Q: What surface of the target does this binder cover?

A: The target is an MBL fold metallo-hydrolase from Actinomycetes. The 77-residue minibinder lays a helix across a hydrophobic face of its beta sheet and pairs a strand with the sheet's edge. All structures here, and all gains or losses in binding, are computed rather than measured.

Q: The target sequence is: MPAVGYRIEADGLTIAYTGDTAWTDELVELARNADIFICEATWCSNEEGTPPDMHLTGYEAGKAATLAGVKKLVLTHIPPYADGEEALGAAKSTFTGDVELAYLGMELGG

The starting binder is: QRDALLRFVRRTIAAVRRALAREGLRLSEVTTVRVDPRRPRVHIRIDGARRRFRFPRSFHPGVSDDSDGVTVEVIAL

The predicted pose of the binder on its target:
Amino acid sequence: MPAVGYRIEADGLTIAYTGDTAWTDELVELARNADIFICEATWCSNEEGTPPDMHLTGYEAGKAATLAGVKKLVLTHIPPYADGEEALGAAKSTFTGDVELAYLGMELGG
Amino acid sequence: QRDALLRFVRRTIAAVRRALAREGLRLSEVTTVRVDPRRPRVHIRIDGARRRFRFPRSFHPGVSDDSDGVTVEVIAL
């Protein structure tokens, strides 16, 4: 199944959502000026020993949020064995806006 | 609140995927989908063709009764 993002506009709000993805410049266009950007941060703050073309770090989620100018970043897809605070900290190091963790361990069907 | 947002997003995405499957369309060819929360319809616009499709009324995301609709763009990553 191809990696895709969704840009949803409802009730004057713009919500951008990534599925599972690696870094691509299209993340910025997906999220541009979104009110809420829901982005996976599976690798949290860990960049070693992980397949680089499968998922994002919290650093990358925050970078995309900054470049896109989003109001709020919501981190998702945190593995149940991982510390979500590490993903949050990583995202906050690259994005100064509002950041929060989504429901940990949540699976998004697709 | 967070669960409601994610449930809305998940249900919206599922409606888009079901509509595309019924029309035999590939996700990579779609740039815009509109879902009307007050009427069970999904509008899809294919980039380059700029066409509007009729889709089955499979479900309504339930955003708000006074919403003007839900527009969804699908972006290849």

Each mutant is built on the best design so far, the parent, and swaps are always in the binder. The first takes Glu73 to Asp and Ile75 to Phe. The old backbones pair with target Arg7 and Gly5, and Ile75 rests on target Leu30. Does it bind more or less avidly than the parent?

A: Less avidly, by prediction, and it cannot be placed reliably on the target. Asp is a poor strand former and may weaken the pairing. After a loss like this, the parent stays.

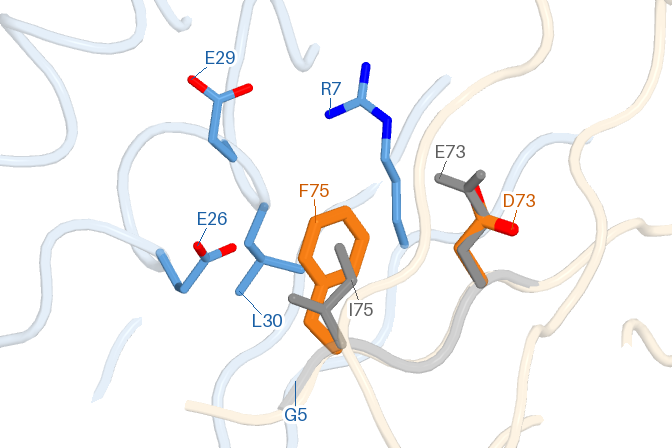
Ile75 to Phe and Glu73 to Asp beside target Gly5, Arg7 and Leu30, with old side chains gray, new ones orange and target residues blue. In every panel, a dashed line is a polar contact in that particular model; some don't hold up in repeat predictions, and the text doesn't count them.

Q: Take Arg2 to Met, Ile13 to Gln, Ser64 to Asp and Leu77 to Ala. On the target, Arg2 bonds to Leu101's backbone, Ile13 meets Tyr6 and Tyr17, Ser64 grazes Asp11, and Leu77 nestles among Val4, Thr21, Leu27 and their neighbors. Better, worse or the same?

A: Predicted worse, with no dependable pose. Alanine probably leaves that pocket underfilled, though any of the swaps could contribute.

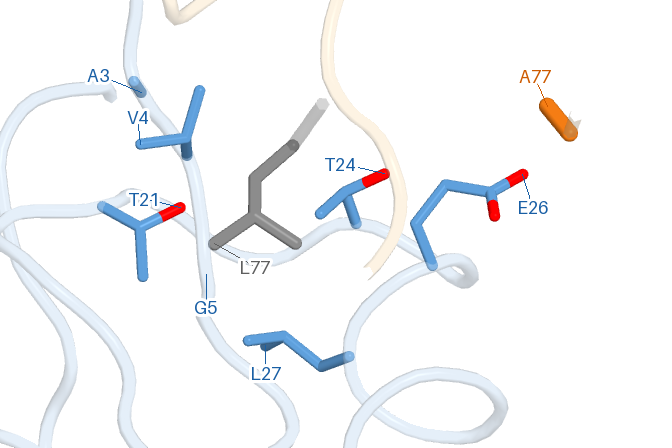
Leu77 to Ala, laid onto the parent's pose, among target Val4, Thr21, Thr24 and Leu27.

Q: Should I worry about Arg2 to Ile, Asp3 to Leu, Leu6 to Asn and Val63 to Arg? Arg2 holds target Leu101 and Leu6 lies against target Ile38 and Met106, while the others make little contact.

A: Yes, binding is predicted to worsen. The placement is uncertain, but polar Asn seems ill suited to that greasy patch.

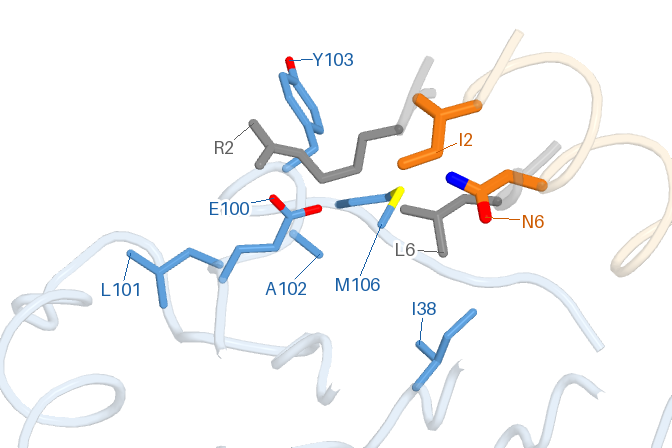
Arg2 to Ile and Leu6 to Asn, laid onto the parent's pose, near target Ile38, Leu101 and Met106.

Q: Does binding tighten or loosen with Leu6 to Arg, Phe8 to Ile and Leu27 to Phe? The originals touch target Ile38, Ile8 and Val4, respectively.

A: It is expected to loosen, and no trustworthy pose emerges. Putting a charge on the hydrophobic face is one plausible cost.

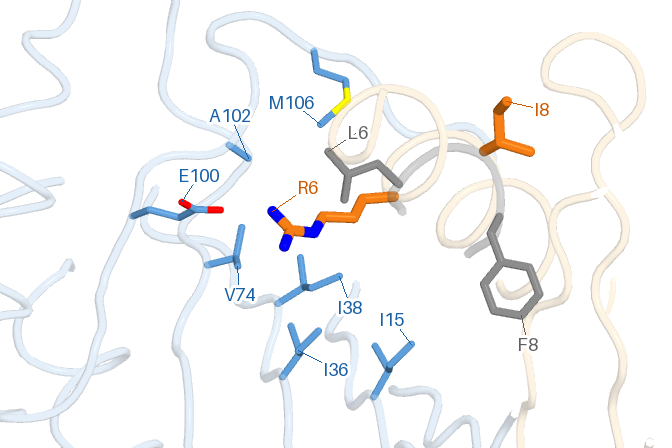
Leu6 to Arg and Phe8 to Ile, laid onto the parent's pose, near target Ile15, Ile38 and Met106.

Q: How does Ile13 to Val, with Pro40 to Gly, Ser58 to Asp and Glu73 to Gln, compare with the parent? Ile13 meets target Tyr6 and Tyr17, Glu73 pairs with target Arg7, and the others have no steady partner.

A: It is computed to be worse. Its contacts are unresolved, though the shorter Val might reach the tyrosines less well.

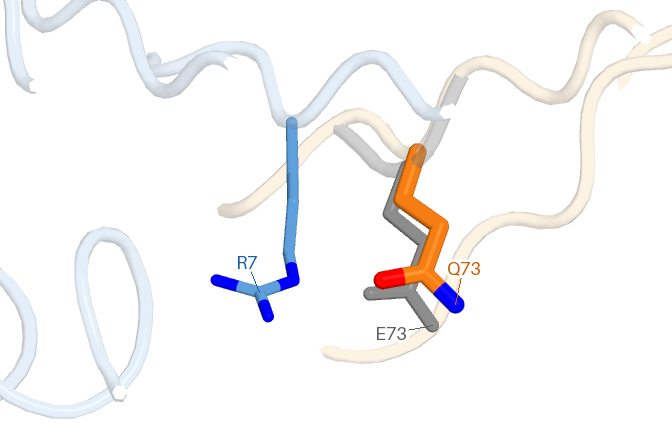
Glu73 to Gln beside target Arg7.

Q: Leu5 sits on target Ile15, Ile36 and Ile38, and Ser67 hydrogen-bonds to target Asp11. Are Leu5 to Tyr and Ser67 to Gln cause for concern?

A: Yes, predicted binding falls, and the pose is unclear. Tyrosine may be too bulky or polar for the isoleucine cluster.

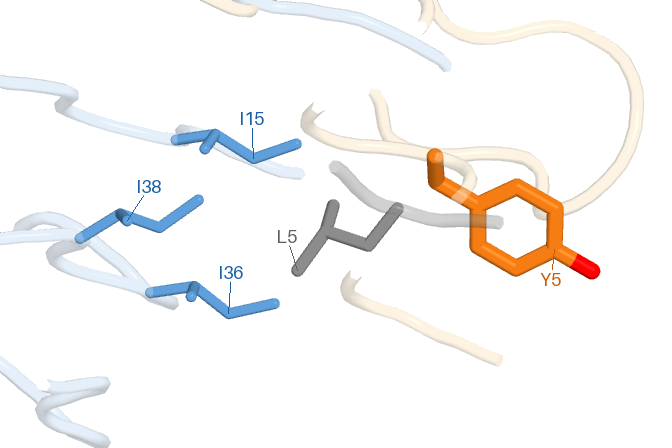
Leu5 to Tyr, laid onto the parent's pose, against target Ile15, Ile36 and Ile38.

Q: Consider Ser67 to Ala, Asp68 to Thr and Val70 to Leu. Ser67 bonds to target Asp11, Asp68 has no steady contact, and Val70 touches target Ala10. More avid or less?

A: Less, in the prediction, without a reliable pose. Alanine lacks serine's hydrogen-bonding hydroxyl, which may matter.

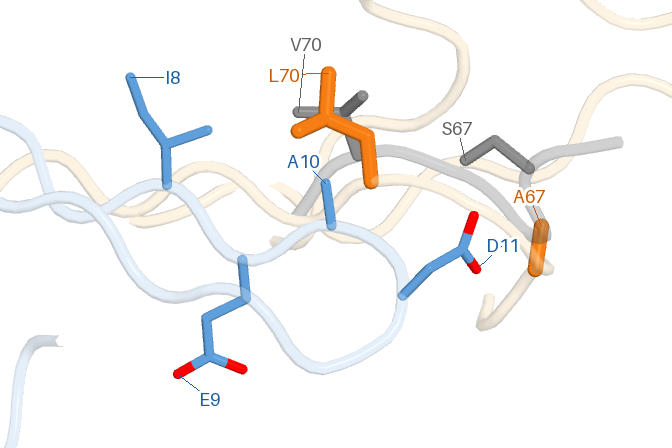
Val70 to Leu and Ser67 to Ala near target Ala10 and Asp11.

Q: What about Phe8 to Ile, Val70 to Ile, Glu73 to Arg and Val74 to Ile? In order, they touch target Ile8, Ala10, Arg7, and Val4 with Tyr6. Better, worse or unchanged?

A: Worse, as modelled. The binder's placement is doubtful, but its new Arg could repel target Arg7.

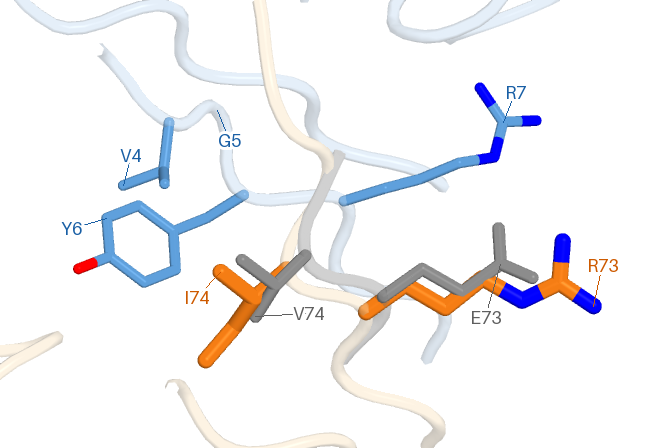
Val74 to Ile and Glu73 to Arg along target Val4, Tyr6 and Arg7.

Q: Should I worry about Phe53 to Leu, Glu73 to Thr, Ala76 to Pro and Leu77 to Tyr? Phe53 is off the interface, Glu73 pairs with target Arg7, Ala76 grazes the target, and Leu77 occupies the pocket.

A: No, predicted binding improves, and this becomes the parent. Tyr77 keeps leucine's contacts and adds a hydrogen bond to target Thr18's backbone. Thr73 keeps the pairing, Pro76 still only grazes, and Leu53 stays clear. Tyrosine's reach and threonine's preference for strands may both help, but neither is isolated.

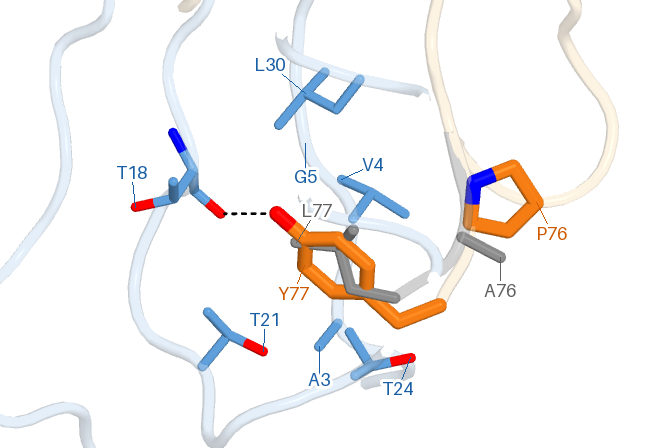
Leu77 to Tyr and Ala76 to Pro near target Ala3, Thr18, Thr21 and Thr24.

Q: In this parent, Arg17 brushes target Tyr6, Leu27 lies on target Val4 and Tyr6, and Arg45 has no steady partner. Do Arg17 to Asp, Leu27 to Pro and Arg45 to Glu make it more or less avid?

A: More avid, by prediction, so all three carry forward. Asp17 hydrogen-bonds to target Tyr6, binder Val72 gains contact with that ring, and Pro27 retains target Val4. Better engagement of the tyrosine is a likely reason.

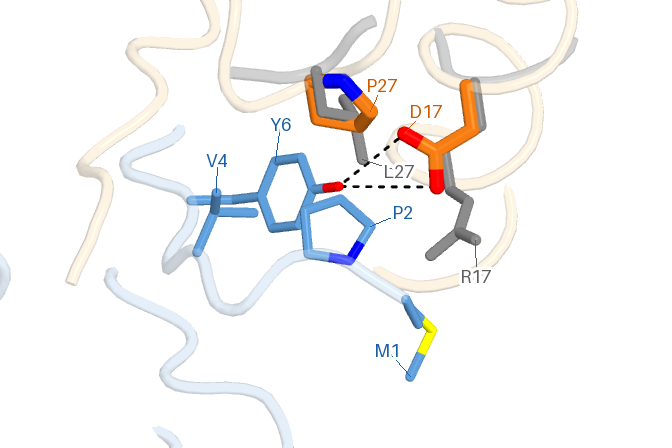
Leu27 to Pro and Arg17 to Asp near target Val4 and Tyr6.

Q: Ala19 to Val, Val30 to Pro, Pro40 to Gly and His43 to Ser all change residues without steady target contact. Better, worse or the same?

A: Predicted better, making this the parent. The new residues also stay off the target, although binder Asp17 now rests against target Tyr6. The contacts do little to explain the gain.

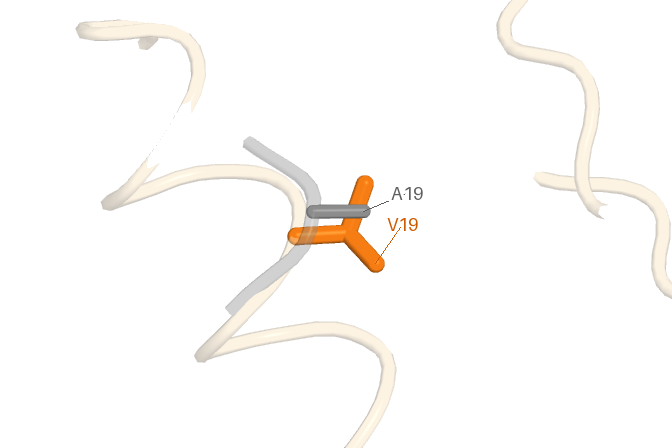
Ala19 to Val, with no target residue close enough to draw.

Q: Could Arg2 to Met, Val9 to Ile and Ile13 to Phe harm binding? On the target, Arg2 now forms a salt bridge with Glu100 besides bonding to Leu101, Val9 touches Ile8, Ile15 and Ile38, and Ile13 meets Tyr6 and Tyr17.

A: Yes, a large loss is predicted. Met2 gives up both polar links and touches target Lys72. Phe13 gains target Ile8 while Ile9 loses it, and binder Val72 leaves target Tyr6. Lost anchoring and extra bulk may shift the helix.

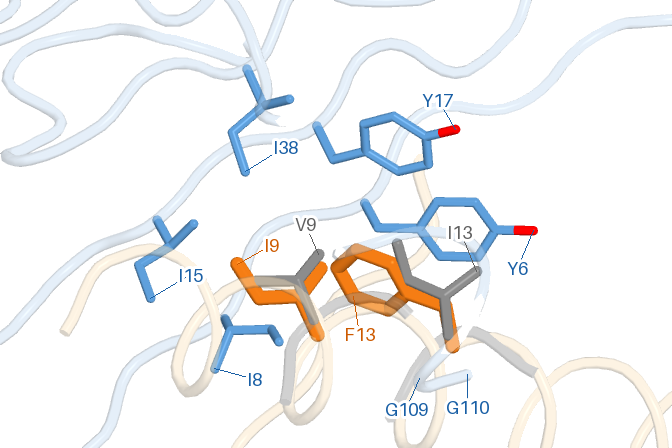
Val9 to Ile and Ile13 to Phe against target Tyr6, Ile8, Ile15 and Tyr17.

Q: Take Leu5 to Val, Ile13 to Trp, Ser64 to Asn and Tyr77 to Met. On the target, Leu5 covers Ile15 and Ile36, Ile13 meets the tyrosines, Ser64 skims Asp11, and Tyr77 fills the pocket. Tighter or weaker?

A: Far weaker, as computed. Val5 loses target Ile36, and Met77 loses the bond to target Thr18 and part of the packing. Trp13 adds target Leu108, but binder Leu6 and Asp17 lose packing. The added contact apparently cannot offset the poorer fit elsewhere.

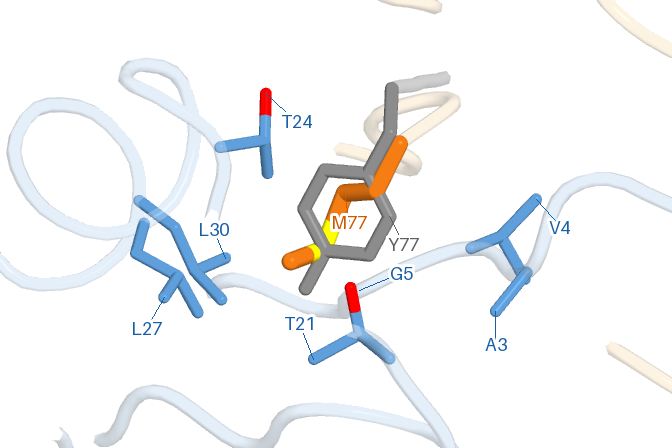
Tyr77 to Met among target Val4, Thr21, Thr24 and Leu27.

Q: Is a mutant with Arg7 to Leu, Val16 to Ile and Ser67 to Asp better, worse or the same? Only Ser67 touches the target, lightly, at Asp11.

A: Predicted far worse. Asp67 bonds to target Asp11's backbone but brings two negative charges together. Binder Ile13 and Val70 gain contacts, while Leu5, Leu6 and Val9 lose some. Repulsion and a shifted helix could both contribute.

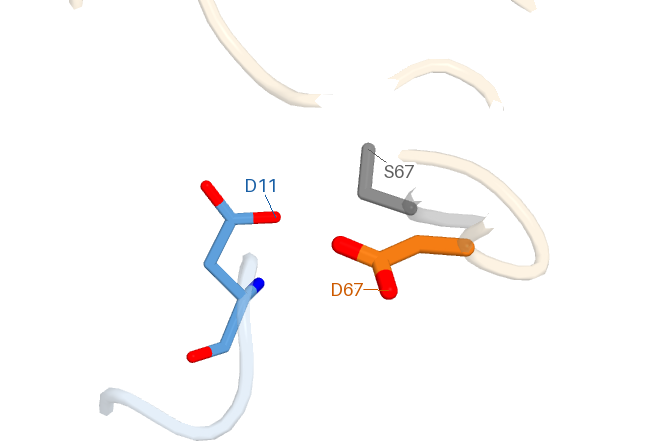
Ser67 to Asp beside target Asp11.

Q: Ile75 rests on target Leu30, and Tyr77 reaches through the pocket to target Thr18. Should Ile75 to Thr and Tyr77 to Gln worry me?

A: Yes, binding is expected to weaken. Backbone pairing survives and Gln77 bonds to target Thr21, but contacts with target Thr18, Leu27 and Leu30, among others, disappear. Smaller polar side chains probably bury too little surface.

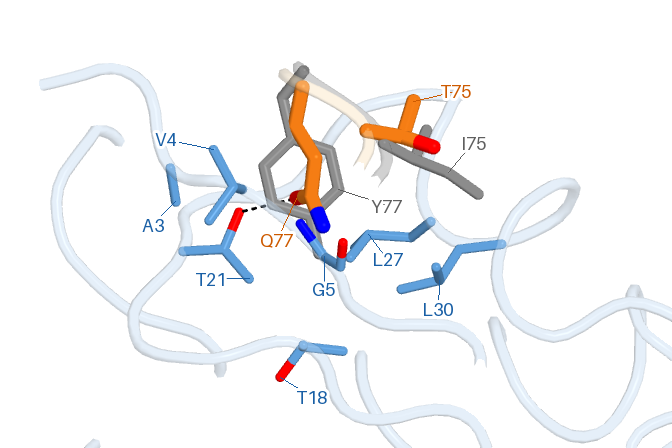
Tyr77 to Gln and Ile75 to Thr near target Thr18, Thr21, Leu27 and Leu30.

Q: Consider Leu6 to Trp, Ile13 to Met, Val16 to Leu and Tyr77 to Asn. Leu6 touches target Ala102, Ile13 the target tyrosines, Tyr77 the pocket, and Val16 nothing steadily. More avid or less?

A: Far less, by prediction, with no credible pose. Trp may crowd the helix face while Asn underfills the pocket.

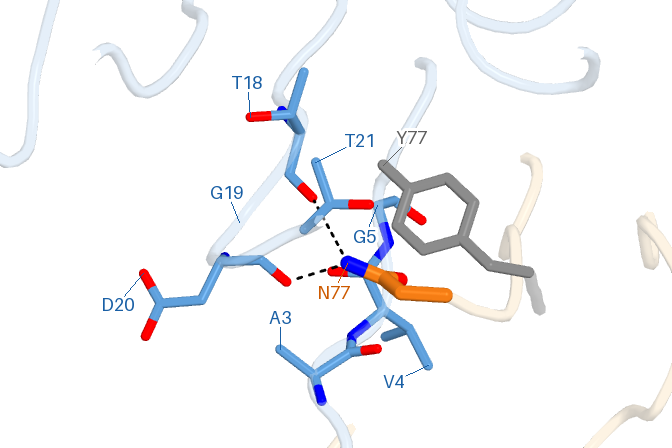
Tyr77 to Asn near target Ala3, Thr18 and Thr21.

Q: How do Val9 to Phe, Gly69 to Trp, Val70 to Arg and Tyr77 to Thr compare with the parent? Val9 sits on target Ile8, Ile15 and Ile38, Gly69 and Val70 skim target Ala10, and Tyr77 fills the pocket.

A: Modelled binding is worse. Phe9 spreads over more of the target, Arg70 forms a salt bridge with target Asp11, and Trp69 finds no steady partner. Thr77 loses the pocket packing and binder Arg2 loses target Glu100, which may outweigh the gains.

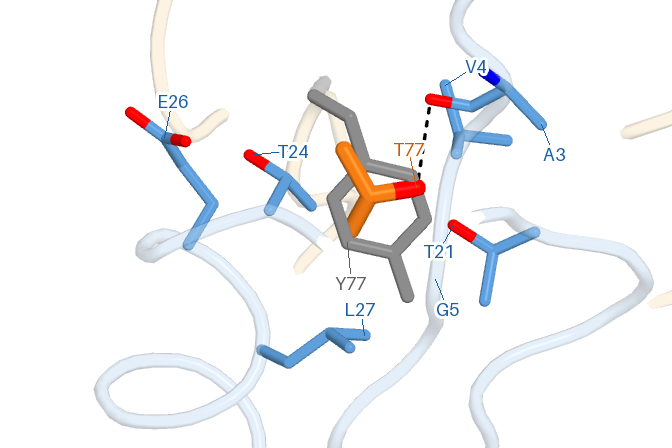
Tyr77 to Thr near target Ala3, Thr21, Thr24 and Leu27.

Q: Is there a risk in Val63 to Leu, Thr73 to Arg and Tyr77 to Asn? Val63 has no steady contact, Thr73 pairs with target Arg7, and Tyr77 occupies the pocket.

A: Yes, predicted binding declines. Leu63 grazes target Asp11, Arg73 stays paired but puts its charge near target Arg7, and Asn77 keeps only target Ala3. Repulsion and a vacated pocket are the likely costs.

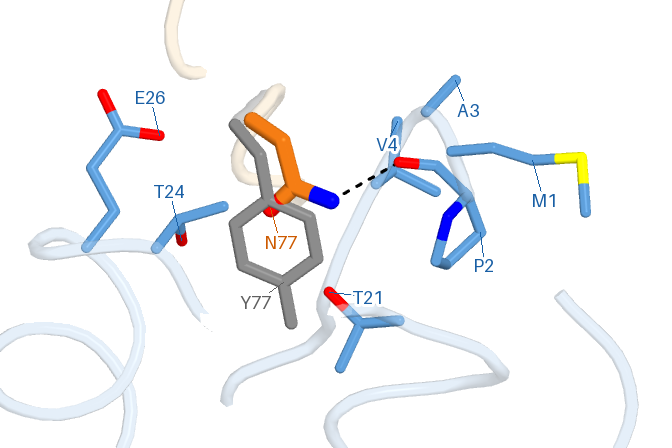
Tyr77 to Asn near target Ala3, Val4 and Thr21.

Q: Val35 to Ile and His60 to Asp change residues with no steady hold on the target. Does that mutant bind more or less avidly?

A: More avidly, by prediction, and it becomes the parent. Neither new residue engages the target, but binder Val70 settles onto target Ala10. The effect may be indirect, and the contacts leave its cause open.

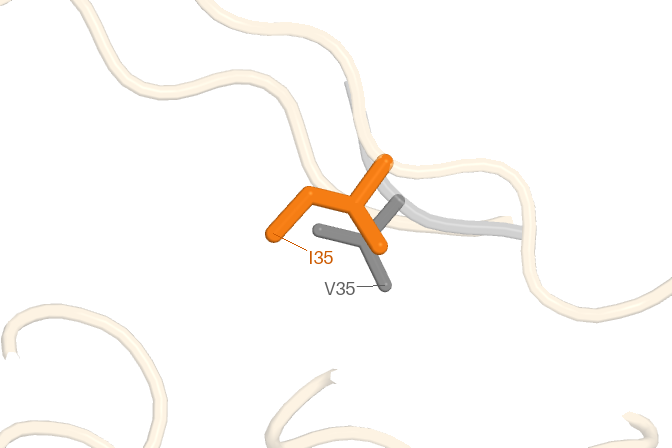
Val35 to Ile, with no target residue near enough to draw.

Q: Which design is best overall?

A: That one, which has a confidently modelled interface and is predicted to bind far better than the start. Its sequence is: QRDALLRFVRRTIAAVDRVLAREGLRPSEPTTVRIDPRRGRVSIEIDGARRRLRFPRSFDPGVSDDSDGVTVTVIPY

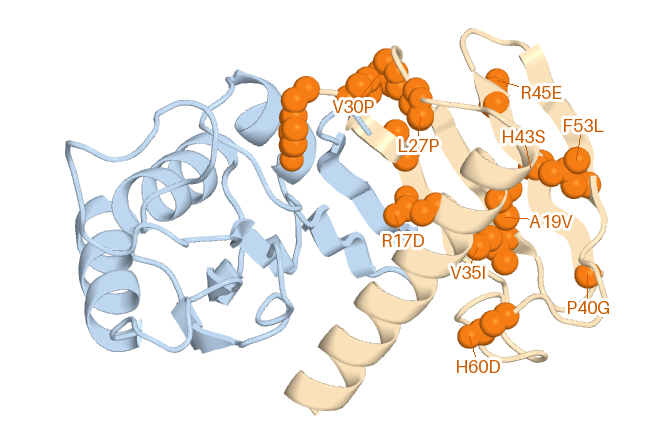
The final complex, with the target pale blue, the binder pale orange and side chains that differ from the start as orange spheres.

Q: So what does this target want from a binder?

A: The predictions favor a strand whose Thr71, Thr73 and Ile75 pair with the backbones of target Glu9, Arg7 and Gly5, with valines at 70, 72 and 74 packing alongside and Ile75 covering target Leu30. At its end they favor Tyr77, whose side chain fills the pocket and bonds to target Thr18.

On the helix, they favor moderate hydrophobic side chains at Leu5, Leu6, Val9 and Ile13, with Phe8 beside them. Polar anchors flank these: Arg2 for target Glu100 and Leu101, and Asp17 for target Tyr6. Changes away from the interface can also help.

They disfavor mutants with bulky aromatics or polar groups at those four aliphatic helix positions, smaller residues at 77, or like charges beside target Arg7 or Asp11. Every mutant combines several swaps, so each single-position preference remains an inference.